Biochemist: What is the starting design, and how does it sit on its target, an Hpt domain from Lachnospiraceae?

The target: MRKFLLKFLDDKSYADLERTLSEGDYKEAFRAAHTLKGVCQNLSLISIYQVSSQLTEELRNEDTAVPGNPNISDYMSKVTAEYHKTIEAIQELE

The 94-residue minibinder: MDLEKMSIEELVEAYIEAFDKDDSIEDFELIQEIKKNLLEKAKEENEFEELIEVLGKLIKDNPQISAFIYYLYANFEDDEDVVEKLEELKEEKQ

Co-folded model of the target and the binder:
């Protein structure tokens, strides 16, 4: 059961999301957020799945995937918080 | 659509399409049914080998495959041969 969760530590979609948002590359940020959402769904990591889903939808359309959209900042802040909580929880399984 | 009659290749391609669409409760339900059918097929050794071949062919151009691999990790965590093959697929993407 728990050993498969260690594989999440190797997933790069969060780092890609963080990097592409910082670069303003919203198309690549969408792809990274969407991949992270799918990974978390498939690992049953519900809390980070839910917040990454919100961010994914905000990045999906060009009308909202723009600089200065406070929803992107808000959702990404939540994704970051849930990601770190998830990583810490999984690292305790080692 | 009768998922039980679909080939592994057809199911994987349907997964990719459904994952990309993923807009509604019906889309979410379809994704779960496709994963269930792929998992059931993967329990047979010859079918598992075919699944791995199809995933390996598609993973480089289809990030959805990377997310699906985590579903397989969760379901085959105790089968070291399966886990090793999944690691090889992830290395091909990177």
């Amino acid at each position: 059961m728990r050993k498969f969760l260690l594989k999440f530590l190797d997933d790069k979609s969060y780092a890609d999301l963080e990097r592409t948002l910082s670069e303003g590359d919203y198309k690549e940020a969408f792809r990274a957020a969407h991949t992270l959402k799918g990974v978390c769904q498939n690992l049953s990591l519900i809390s980070i799945y839910q917040v990454s889903s919100q961010l994914t939808e905000e990045l999906r359309n060009e009308d909202t995937a723009v600089p200065g959209n406070p929803n992107i900042s808000d959702y990404m802040s939540k994704v970051t918080a849930e990601y770190h909580k998830t990583i810490e929880a999984i690292q305790e399984l080692e | 659509m009768d998922l039980e009659k679909m080939s592994i290749e057809e199911l994987v391609e349907a997964y990719i399409e459904a994952f990309d669409k993923d807009d509604s409760i019906e889309d979410f339900e379809l994704i779960q049914e496709i994963k269930k059918n792929l998992l059931e097929k993967a329990k047979e050794e010859n079918e598992f080998e075919e699944l791995i071949e199809v995933l390996g062919k598609l993973i480089k151009d289809n990030p959805q495959i990377s997310a699906f691999i985590y579903y397989l990790y969760a379901n085959f965590e105790d089968d070291e041969d399966v886990v090793e093959k999944l690691e090889e697929l992830k290395e091909e993407k990177q």

Structural biologist: Binder helix 4 supplies most contacts, laying A67, Y70, Y71, Y73 and A74 against a target surface that includes F4, K7, V39 and N42. Binder F19 rests on target H34 and G38. All structures and binding effects here are computed predictions, not laboratory measurements.

Biochemist: Binder E87, in helix 5, forms a salt bridge with target K7. Does E87D enhance binding?

Structural biologist: Yes, it is predicted to, so this mutant becomes the parent, the design we build on. The bridge persists, and the contacts alone don't explain the gain.

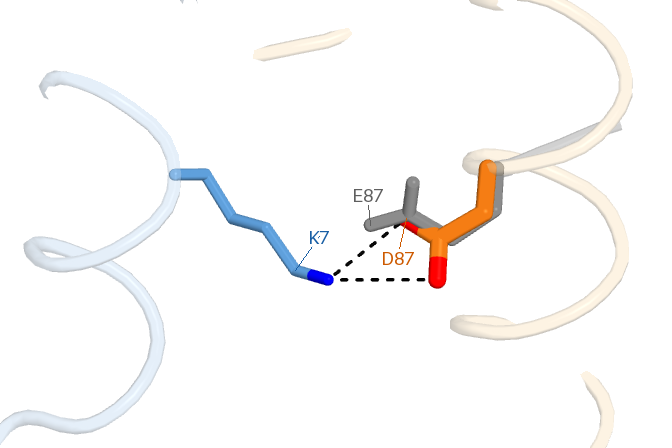
E87D beside target K7, with the old side chain gray, the new one orange and target residues blue. Here and below, any dashes link polar atoms that lie close in one sampled model; a bond that most other predictions lack is treated as absent in the text.

Biochemist: Binder loop residue E77 lies against target F4. Would E77K hurt?

Structural biologist: Yes, it's predicted to hurt. Lysine still touches F4, but binder F19 loses a backbone hydrogen bond to target H34. Positive charge may be unwelcome near target R2 and K3.

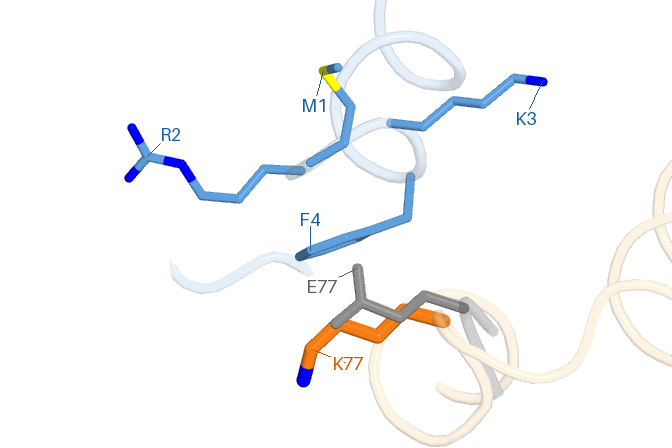
E77K with target R2, K3 and F4.

Biochemist: Binder D20 grazes target H34 and R60, A67 meets G38, V39 and N42, and A74 meets F4. How does D20K/A67G/A74S rate for affinity?

Structural biologist: Strongly negative, by prediction. Binder K20 gains a backbone hydrogen bond to target R60 and S74 still meets F4, but G67 loses the packing against G38 and V39. That loss may matter, though the replacements aren't separated.

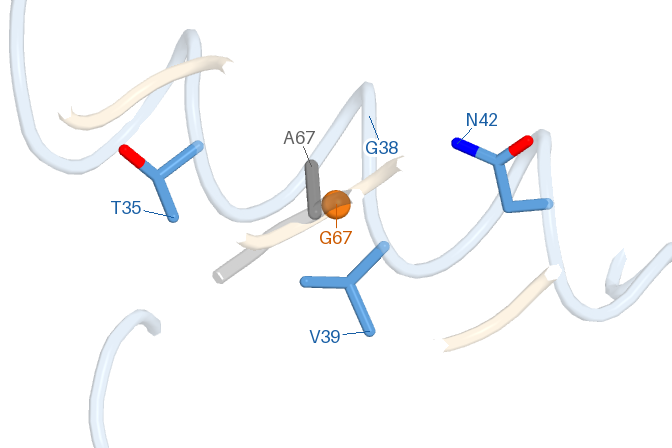
A67G with target T35, G38, V39 and N42.

Biochemist: Does A67P, at that same spot over target G38 and V39, enhance binding?

Structural biologist: Yes, predicted binding improves, and it is kept. Proline retains the backbone hydrogen bond to target N42 and extends the packing to T35, so its ring probably fills this surface better.

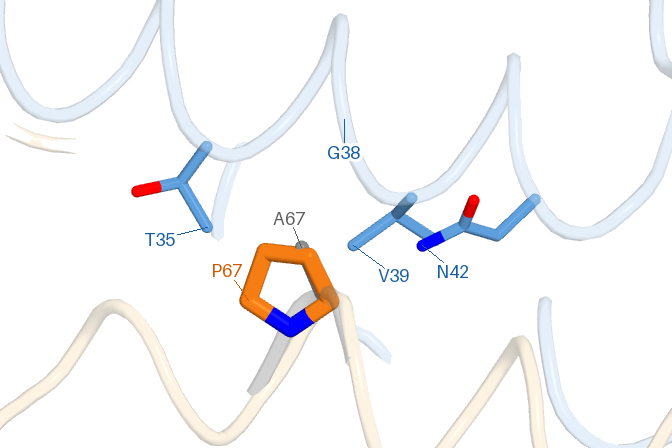
A67P with target T35, G38, V39 and N42.

Biochemist: Binder loop residue D22 now hydrogen-bonds to target H34 and pairs with K37. Would D22Q hurt?

Structural biologist: Yes, it's predicted to hurt badly. Only its backbone hydrogen bond to target R60 survives, suggesting that this basic patch prefers a carboxylate to a neutral amide.

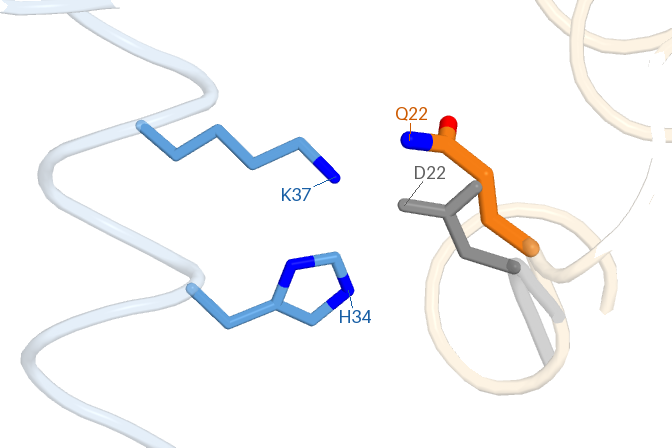
D22Q with target H34 and K37.

Biochemist: Next door, binder K21 only brushes target R60. Is K21P positive, negative or null for affinity?

Structural biologist: Positive in the model, and it joins the parent. P21 settles against target F30 and H34, and the loop's contacts shift: binder D22 leaves H34 and R60 and pairs with R31, D23 bonds to R60, and E26 bonds to H34. Proline may favor a better-fitting loop shape.

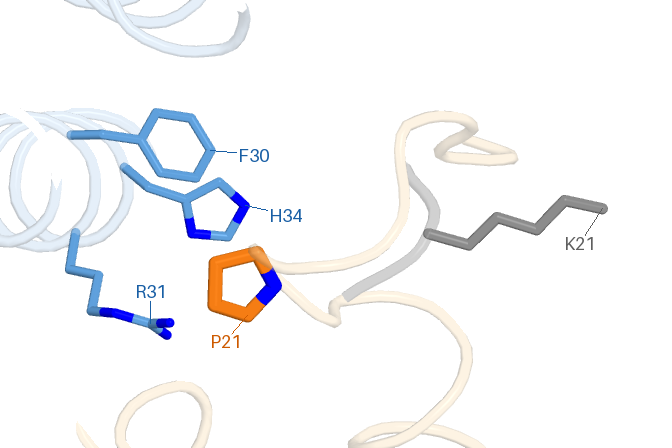
K21P with target F30, R31 and H34, the old binder laid onto the new pose.

Biochemist: Back at binder E77, against target F4, does E77D enhance binding?

Structural biologist: No, predicted binding is essentially unaltered, so E77 stays. The shorter acid keeps both the charge and the F4 contact.

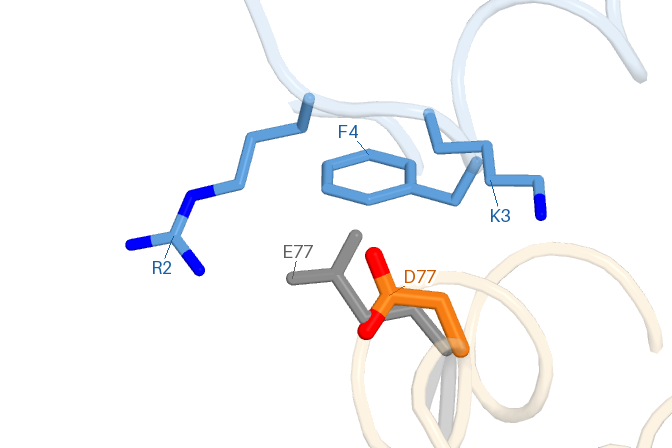
E77D with target R2, K3 and F4.

Biochemist: Binder S24 skims target R60, K35 hydrogen-bonds to N42, and Y70 covers K7, D11, V39 and L43. Would S24Q/K35P/Y70F hurt?

Structural biologist: Yes, a large loss is predicted. Binder F70 keeps that packing, but Q24 and P35 make no lasting contact. Proline removes the N42 bond and could distort helix 2, though no single replacement can be blamed.

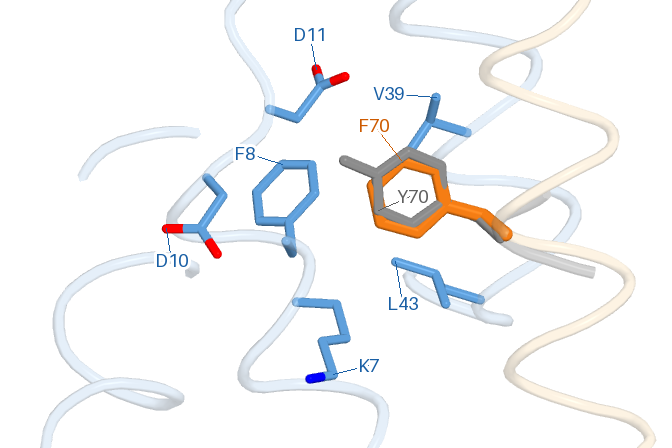
Y70F with target K7, D11, V39 and L43.

Biochemist: How would you rate E77N, which removes the binder's charge beside target F4?

Structural biologist: Null is the expectation, and the parent stands. Asparagine also touches F4, so a negative charge seems dispensable here.

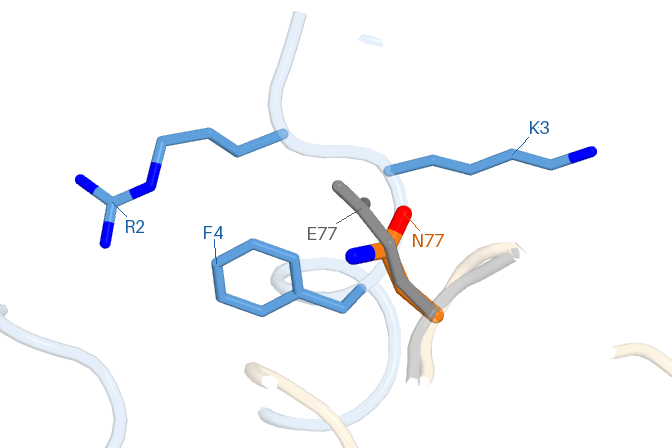
E77N with target R2, K3 and F4.

Biochemist: Binder loop residue S24 hardly reaches target R60. Does S24G enhance binding?

Structural biologist: No, computed binding is about the same, so serine stays. Glycine remains peripheral. Binder P21 loses its packing and D22 its bridge to target R31, while F19 gains a backbone hydrogen bond to H34, perhaps compensating.

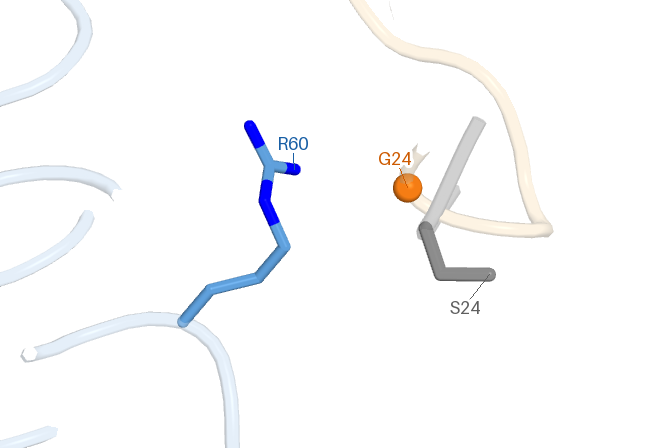
S24G with target R60.

Biochemist: Would K35N hurt, given the hydrogen bond from this helix 2 lysine to target N42?

Structural biologist: Yes, weaker binding is expected. Asparagine finds no stable partner on the target, probably because it is too short.

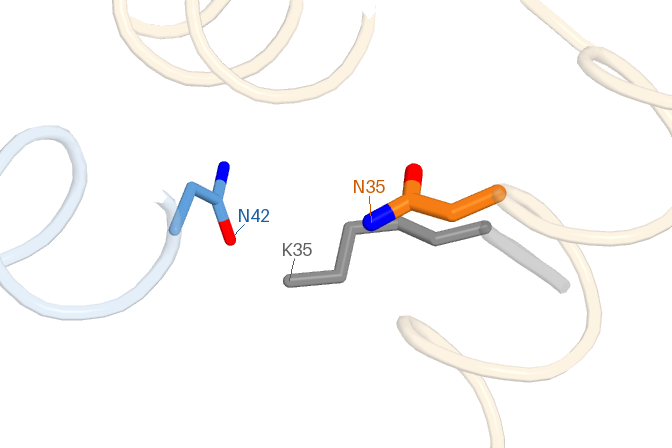
K35N with target N42.

Biochemist: Binder P63, in helix 4, lightly touches target T35. How does P63E rate?

Structural biologist: Positive, by prediction, and it is carried forward. Glutamate forms a salt bridge with target R31, plausibly turning a nearly idle position into a useful one.

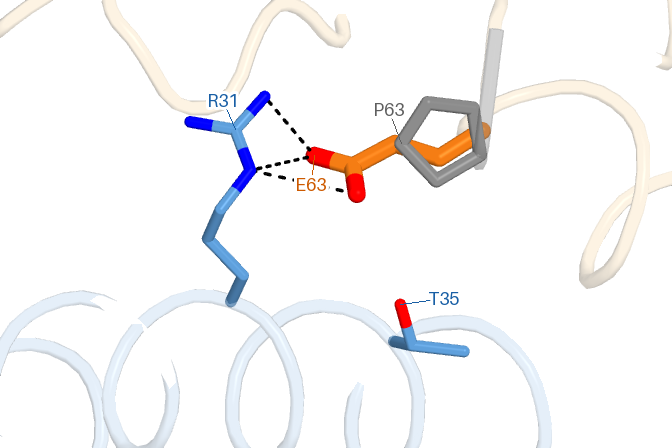
P63E with target R31 and T35.

Biochemist: Binder D20 grazes target H34, S66 has no regular partner, and A74 meets F4. Does D20S/S66K/A74V enhance binding?

Structural biologist: No, modelled binding hardly changes, and the parent stays. Binder S20 remains marginal, K66 pairs with target D11, and V74 reaches L43 as well as F4. The added contacts bring no evident benefit.

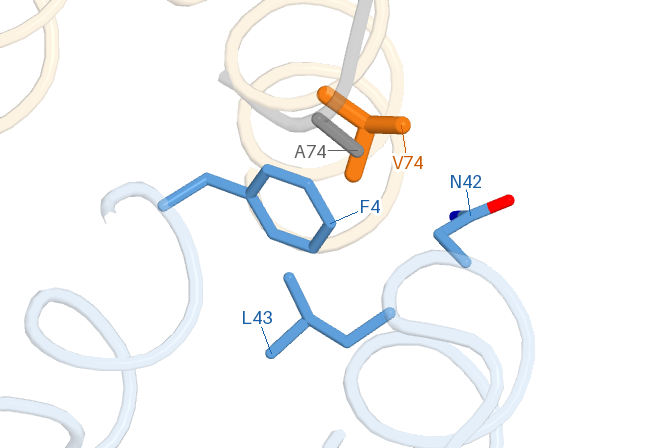
A74V with target F4, N42 and L43.

Biochemist: Binder D20 and V83 just brush target H34 and K7, respectively, while E77 lies on F4. Would D20S/E77Y/V83L hurt?

Structural biologist: Yes, it's predicted to hurt severely. This mutant cannot be placed reliably on the target, so there are no trustworthy contacts to explain why.

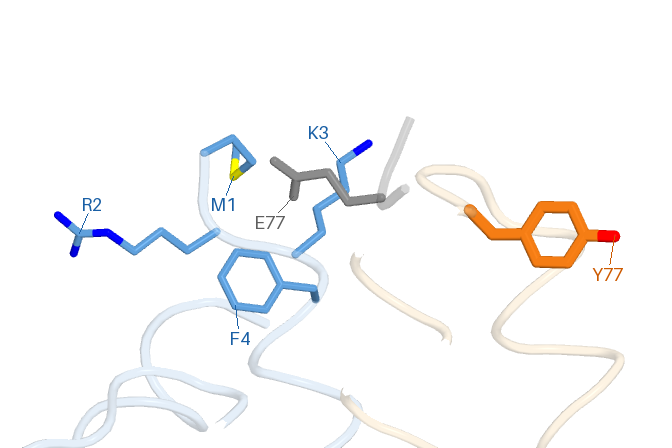
E77Y with target R2, K3 and F4, the mutant laid onto the parent's pose.

Biochemist: Binder D20 and F68 sit at the fringes of target H34 and N42, with A74 against F4. How does D20E/F68M/A74L rate?

Structural biologist: Strongly negative in the model. All three keep much the same contacts, leaving the loss unexplained. Leucine might be too bulky at 74, but no mutant isolates it.

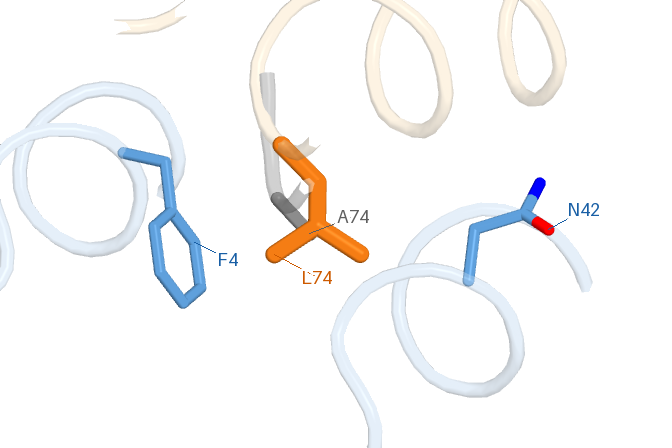
A74L with target F4 and N42.

Biochemist: Binder loop residue E26 hydrogen-bonds to target H34 and bridges to K37 and R60. Does E26M enhance binding?

Structural biologist: No, predicted binding falls sharply. Methionine holds none of those partners, and binder D23 loses its backbone bond to R60. The carboxylate probably anchors the loop to this basic patch.

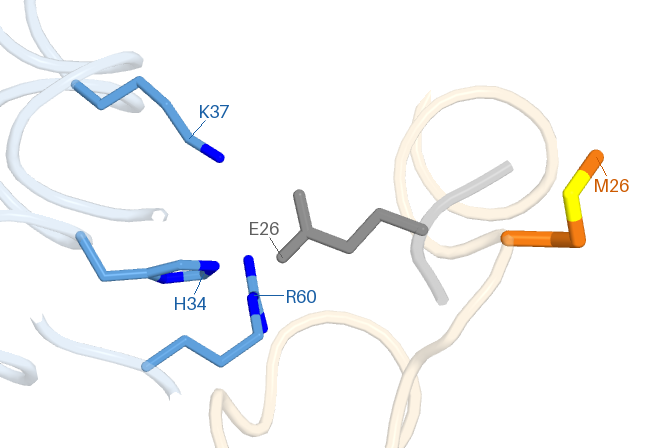
E26M with target H34, K37 and R60.

Biochemist: Binder S66, in helix 4, makes no consistent contact. Would S66K alone hurt?

Structural biologist: No, no real effect is predicted, and serine stays. The salt bridge to target D11 appears again, perhaps only repaying the cost of ordering the lysine and displacing water.

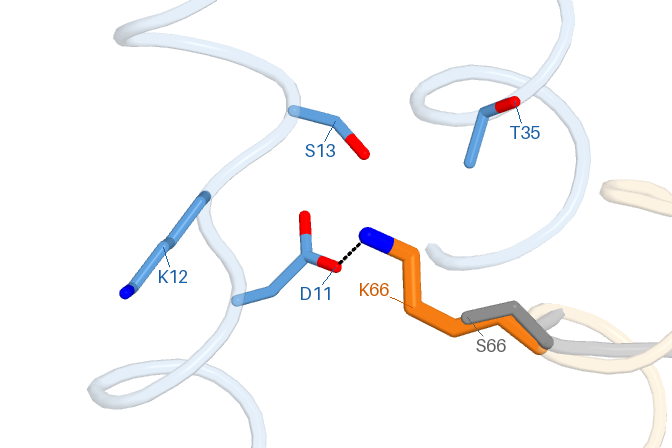
S66K with target D11, K12, S13 and T35.

Biochemist: Binder D23 has a backbone bond to target R60, F28 in helix 2 leans on Q41, and E77 meets F4. How does D23A/F28P/E77D rate?

Structural biologist: Positive, by prediction, and all three are kept. Binder A23 only grazes R60 and P28 loses steady contact, while D77 touches target K3 and F4 and hydrogen-bonds to the F4 backbone. That bond may help, but E77D alone is neutral in an earlier parent, so the credit stays with the combination.

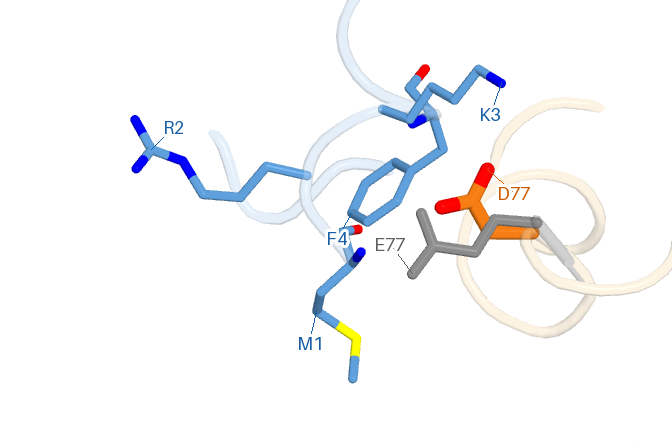
E77D with target M1, R2, K3 and F4.

Biochemist: Which design comes out best overall?

Structural biologist: That one, carrying K21P/D23A/F28P/P63E/A67P/E77D/E87D. It is predicted to bind far better than the start, with a confidently modelled interface.

Its sequence: MDLEKMSIEELVEAYIEAFDPDASIEDPELIQEIKKNLLEKAKEENEFEELIEVLGKLIKDNEQISPFIYYLYANFDDDEDVVEKLDELKEEKQ

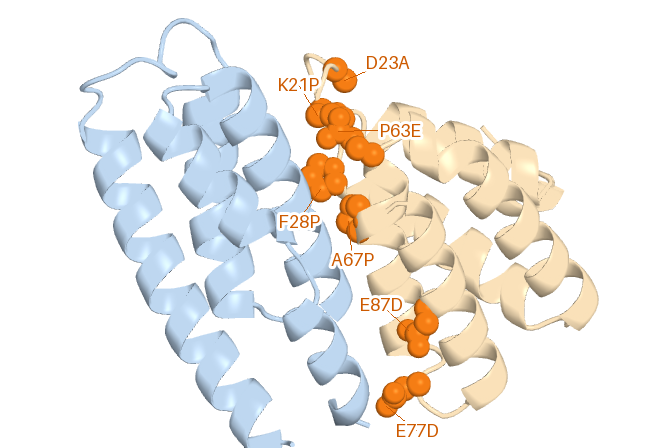
The final complex, with the target pale blue, the binder pale orange and side chains that differ from the start as orange spheres.

Biochemist: So what does this target want from a binder?

Structural biologist: The predictions favor close packing along helix 4: proline at 67 over target T35, G38 and V39, with the original tyrosines at 70, 71 and 73 and a small residue at 74 beside target F4. Binder F19 and P21 add nonpolar contact around target H34.

They also favor acids facing the target's basic residues: binder E26 at K37 and R60, D22 and E63 at R31, and D87 at K7. Binder position 35 does best with lysine's reach to target N42.

They argue against removing the acids at 22 or 26, shortening K35, or putting lysine at 77. Glycine at 67, proline at 35, leucine at 74 and tyrosine at 77 are suspect, but appear only in combinations. And an extra salt bridge, as from binder position 66, need not improve predicted binding.